# Fitting a helical minibinder to an aromatic surface on a DUF192 protein

Covering exposed aromatic rings without stranding the polar groups beside them was the chemical problem at this site. The target was a DUF192 domain-containing protein from a Candidatus Aenigmatarchaeota archaeon, and the binder was an 86-residue miniprotein. All structures and binding effects here were computed, and would need confirming by experiment.

Target sequence: MDSYKKIEALKQELGLHKVEIARTYLQQSFGLMFRKSIPDDYGMWFEFKKPKNVLVHTWFMRFPIDIWFFDANFKLIGVVKCLKPWRVVRMDNVKAVLETKCRR

Starting binder: MIEEILKAIEALKSESPSFRRHAITMEQLIEQYENDENPDIEQFKEQIDKVASAMFALIKKNDEGSPKILKLLYKLLSLIYELLQQ

The two are predicted to dock like this:
Amino acid sequence: MDSYKKIEALKQELGLHKVEIARTYLQQSFGLMFRKSIPDDYGMWFEFKKPKNVLVHTWFMRFPIDIWFFDANFKLIGVVKCLKPWRVVRMDNVKAVLETKCRR
Amino acid sequence: MIEEILKAIEALKSESPSFRRHAITMEQLIEQYENDENPDIEQFKEQIDKVASAMFALIKKNDEGSPKILKLLYKLLSLIYELLQQ
Repeated sequence: MDSYKKIEALKQELGLHKVEIARTYLQQSFGLMFRKSIPDDYGMWFEFKKPKNVLVHTWFMRFPIDIWFFDANFKLIGVVKCLKPWRVVRMDNVKAVLETKCRR
Repeated sequence: MIEEILKAIEALKSESPSFRRHAITMEQLIEQYENDENPDIEQFKEQIDKVASAMFALIKKNDEGSPKILKLLYKLLSLIYELLQQ
């Protein structure tokens, strides 16, 4: 499965209208840091060339986020709901990450 | 830890004149935090966030997304995070 097909499926499943793929150094390094807000139907997709053990942090975030972790086959391997700013989570064998606004 | 933060700030000053004023403000906040026996952590976070936001906005405004400047800013911010965990 390629990432574009997975992203389109996730958009329908989660009700997201826009998923921005982190391509620039700024997007990949800073992500959603310093943004005042994001729409409820927005997501940011991070993808690595090979699966890796990741550390996802919320330093300088202005709002809590939901985080979905995917393996090399784009299978969901973890979800962290409403991670508050100034926190860190770790996940092994991650090929991709989707970050959205905290949704209950 | 403070020494590493001040070194990162000096690197930012030398790499970008446009950051110099914000870097000086950041340096003053760090020194005030260090010299305070009972600092207000939430106030310090708020003050740092304001300056860091200004630096980030300056990078975006100038469309000068130099990897070197971004790496220095990212390193500085992560060091400040570590300071706050002590």

The target presented Y25, L26, S29 and F30 on a helix, H57 on a strand, and M33, F34, W59, F60, R62 and W86 on loops. The binder faced them with helices 3 and 4. Each mutant was made from, and compared with, the template, meaning the best design up to that point.

## Helix 3 beside the target's loops

D49E ranked about the same as the starting design, which remained the template. The longer glutamate kept the aspartate's salt bridge to target R62 and also reached target F60, with no net benefit.

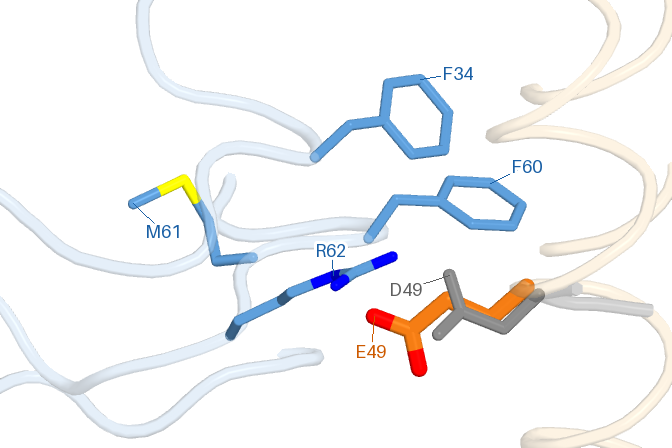
D49E near target F34, F60, M61 and R62, with the old side chain in gray, the new one in orange and target residues in blue. Dashes in these pictures mark polar contacts in a single prediction; the text goes by what most predictions agree on, which may be fewer bonds.

D49V was predicted to improve binding and became the template. Valine gave up the salt bridge and instead packed against target F60, R62 and W86. Binder S53 lost its hydrogen bond to R62, while binder I80 gained contact with F60. Nonpolar packing was apparently worth more here than the charge pair.

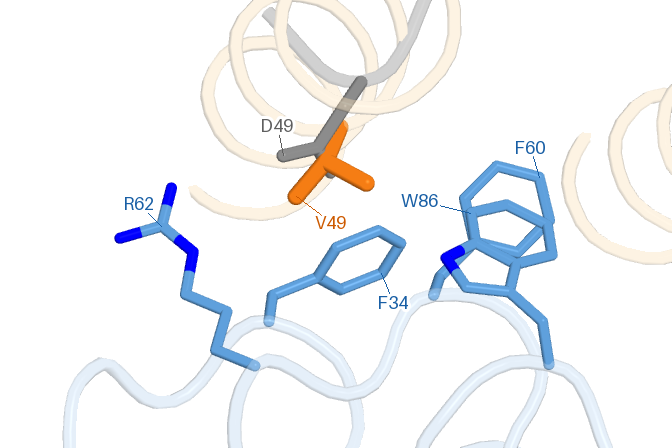
D49V with target F34, F60, R62 and W86.

I48R ranked far worse. The isoleucine had rested on target F60, and the mutant could not be placed confidently on the target. A long, charged side chain probably fitted poorly beside that ring.

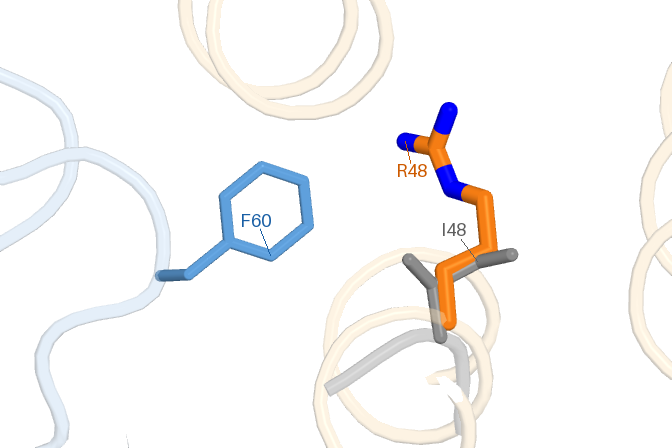
I48R laid onto the earlier design's pose, next to target F60.

A52E was predicted to be severely damaging, leaving no reliable model of the complex. The alanine's methyl group had sat against target F34, where a carboxylate would likely be both crowded and deprived of water.

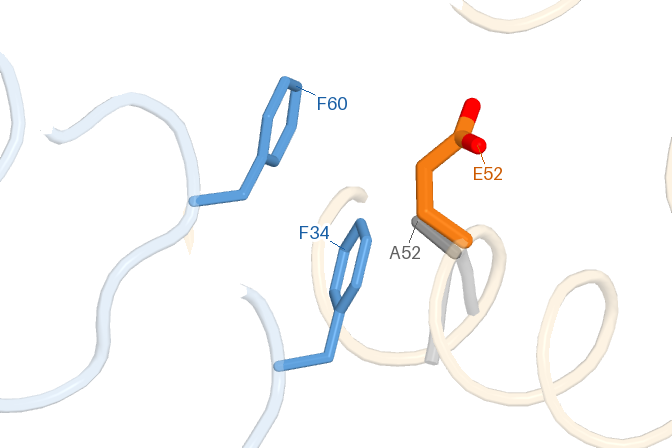
A52E with target F34 and F60.

Together, I48V and A52V underperformed badly in silico, again without a dependable pose. One shortened the side chain on target F60, and the other put a branched residue against target F34. Crowding at position 52 was plausible, but the two effects could not be separated.

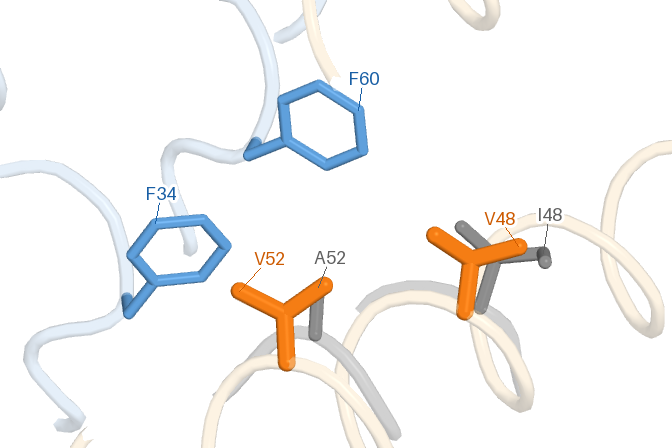
I48V and A52V near target F34 and F60.

## Both helices along the aromatic face

L73A was predicted to impair binding sharply. This helix 4 leucine had packed against target F30, and without it the binder's placement became uncertain. Alanine was presumably too short to cover the ring or support the surrounding side chains.

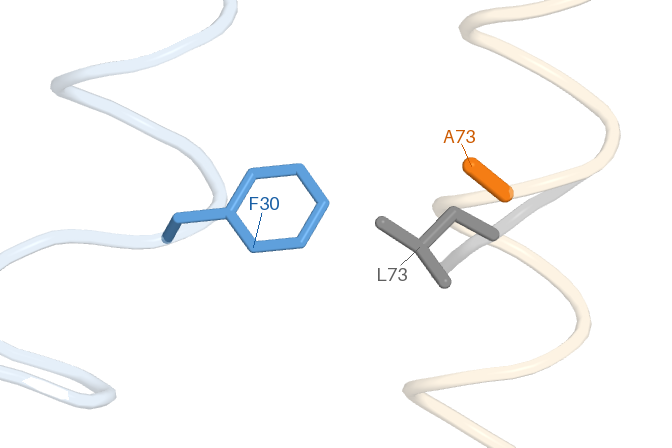
L73A superimposed on the earlier design's pose, with target F30.

The combination of K71F and L84M ranked worse. The lysine had lain against target Y25 and the leucine against target W86, at opposite ends of helix 4's contact surface. Both replacements were hydrophobic, yet no trustworthy pose emerged to show which was at fault.

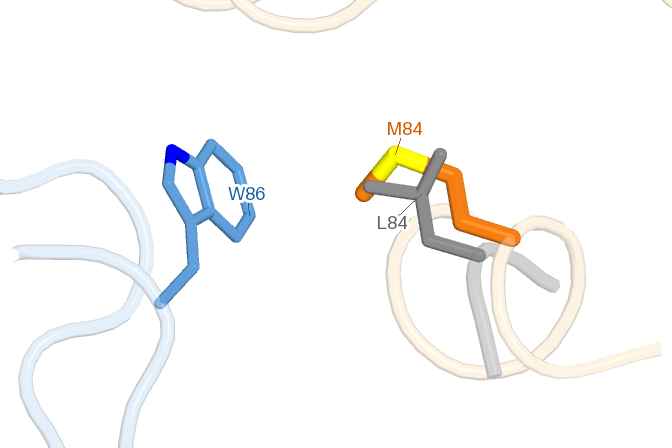
L84M beside target W86.

S53R with S78A ranked far below the template and gave no convincing complex. S53 had packed against target F34, whereas S78 only grazed target W59. A bulky cation near target R62 seemed the likelier problem, although neither mutation was tested alone.

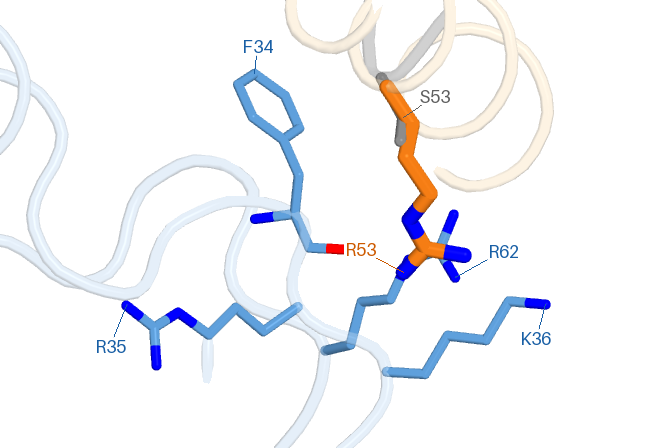
S53R laid onto the earlier design's pose, among target F34, R35, K36 and R62.

L77Q was predicted to be highly damaging, and its binding mode was unresolved. Leucine had contacted both F34 and F60 of the target. Glutamine is similar in size, so the likely cost lay in burying a polar amide against rings that offer it no good hydrogen bonds.

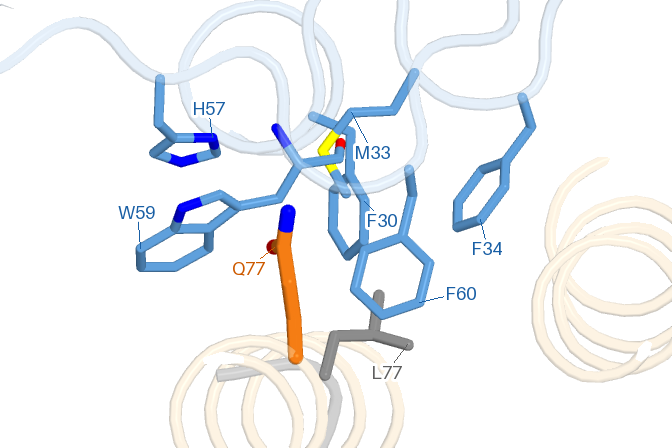
L77Q placed on the earlier design's pose, with target F30, M33, F34, H57, W59 and F60.

## The flanks at R62 and L26

K50D outperformed the template in silico and replaced it, with V49 retained. The lysine had only brushed target R62, whereas aspartate formed a salt bridge with it. Binder Y74 also gained packing against target S29. The charge reversal probably turned repulsion into attraction, restoring from the neighboring position the pairing that D49V had removed.

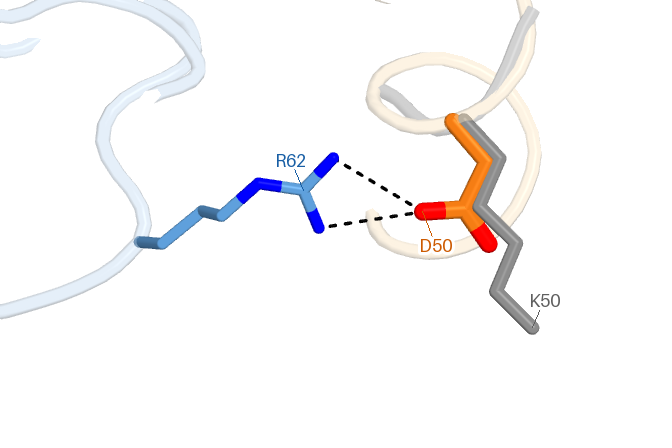
K50D with target R62.

Binder K60F ranked much worse. Lysine and phenylalanine both packed against target L26, so the ring found no new partner, and the contacts did not explain the loss.

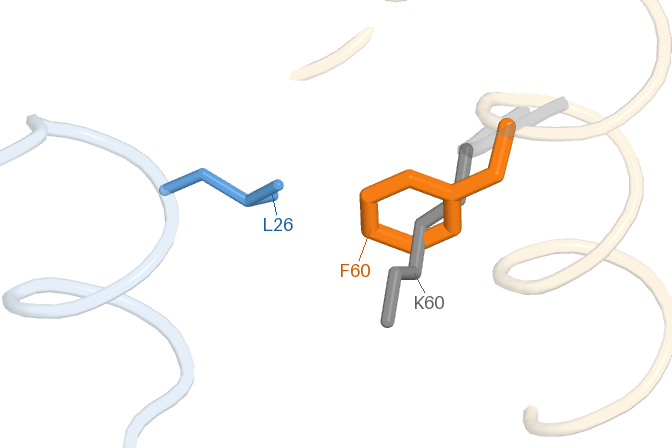
Binder K60F next to target L26.

D50E combined with S53Y was predicted to impair binding severely, and no credible pose was found. Glutamate kept the charge but lengthened the side chain that paired with target R62, while tyrosine added considerable bulk against target F34. Both mutants with a large residue at 53 had now fared badly, suggesting limited room, though each carried a second mutation.

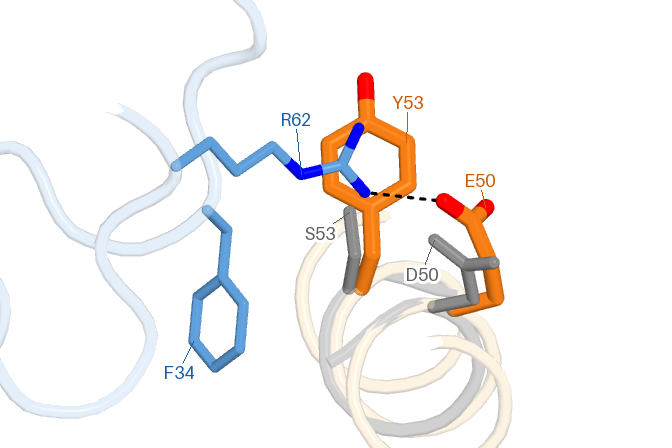
D50E and S53Y near target F34 and R62.

## The patch from F30 to W86

A52G with Y74L underperformed in silico. Glycine scarcely reached target F34, where alanine had packed against both F34 and F60 in this template. Leucine kept the tyrosine's contact with target F30, but lost the packing on S29 and the hydrogen bond to H57. Binder V49 and K71 also lost contact with target W86 and Y25, respectively. Either mutation could have contributed.

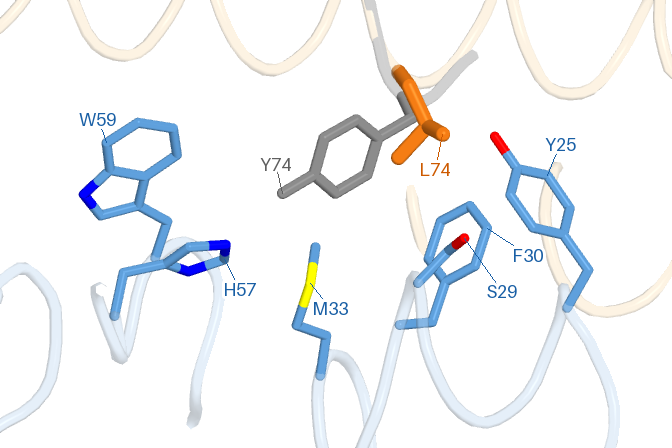
Y74L with target Y25, S29, F30, M33, H57 and W59.

The pair I48T and Y81V ranked far better and became the template, joining V49 and D50. Threonine only skimmed target F60 and W86, where isoleucine had packed on F60. Valine kept the tyrosine's contact with target W59 but not with W86. Binder V49 also came away from W86, and A52 from target F60. These thinner contacts did not account for the gain. Smaller side chains may have let the helices settle more comfortably, but neither mutation could be credited individually.

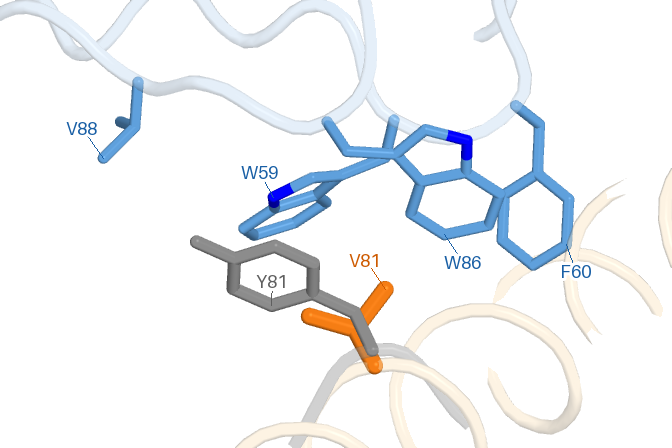
Y81V with target W59, F60, W86 and V88.

A52G alone was predicted to be tolerated, ranking level with the template, and was not carried forward. Contact with target F34 dwindled, while binder V81 picked up target F60. The methyl group thus seemed dispensable, which pointed to Y74L as the cause of the earlier paired loss, although the template had changed in between.

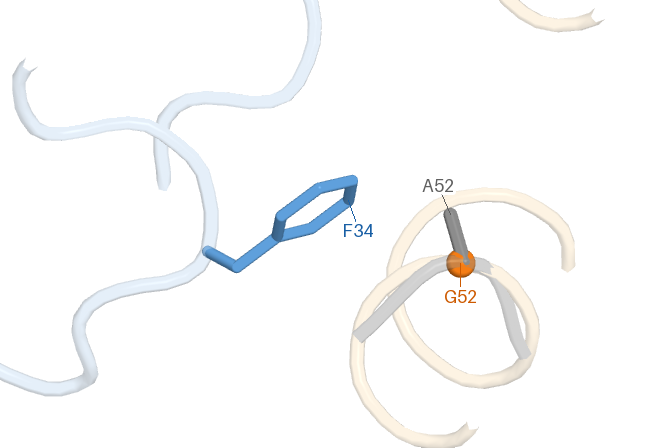
A52G beside target F34.

L77F underperformed by a wide margin in silico. The ring kept leucine's contacts with target F34 and F60 and added F30, while binder A52 and I59 gained contact with target F60 and L26, respectively. However, binder L70 and L73 both lost F30, and Y74 lost its hydrogen bond to target H57. The larger residue appeared to displace its neighbors, so with L77Q this suggested that both shape and nonpolar character mattered here.

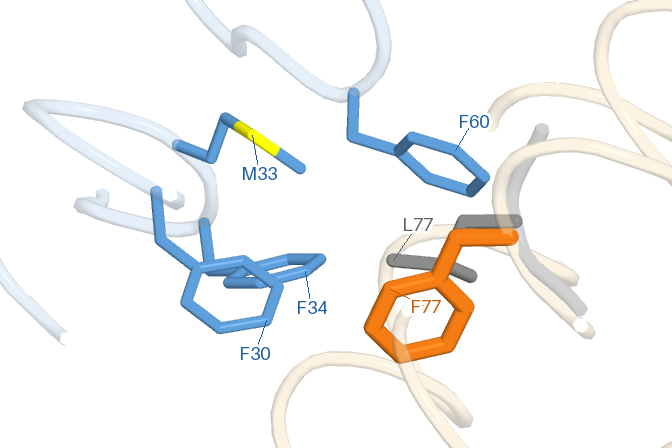
L77F among target F30, M33, F34 and F60.

## The interface as a whole

The best design carried I48T, D49V, K50D and Y81V. It ranked far better than the start, with a confidently predicted interface.

Final binder: MIEEILKAIEALKSESPSFRRHAITMEQLIEQYENDENPDIEQFKEQTVDVASAMFALIKKNDEGSPKILKLLYKLLSLIVELLQQ

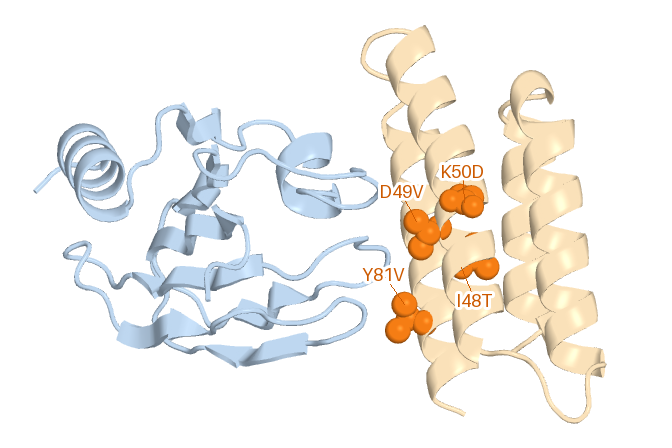
The final complex, with the target in pale blue, the binder in pale orange and side chains differing from the start as orange spheres.

The predictions favored a closely fitted hydrophobic center, with binder L73 on target F30 and L77 between target F34 and F60. Binder F56 and L70, never mutated, extended this cover to target L26. Tyrosine at 74 appeared worth keeping for its hydrogen bond to target H57.

Around that center, the models preferred valine at 49 against target F34, F60 and R62, and aspartate at 50 to pair with R62. Small residues seemed to suit 52 and 53 beside target F34. Threonine at 48 and valine at 81, the latter on target W59, were favored as a pair. Binder K71 on target Y25, and K45 and L84 on target W86, completed the edges.

The calculations argued against arginine at 48, glutamate at 52, alanine at 73, glutamine at 77, phenylalanine at binder positions 60 or 77, and probably bulk at 53. Although the target's surface was rich in aromatic rings, no mutant that added one to the binder was predicted to bind better.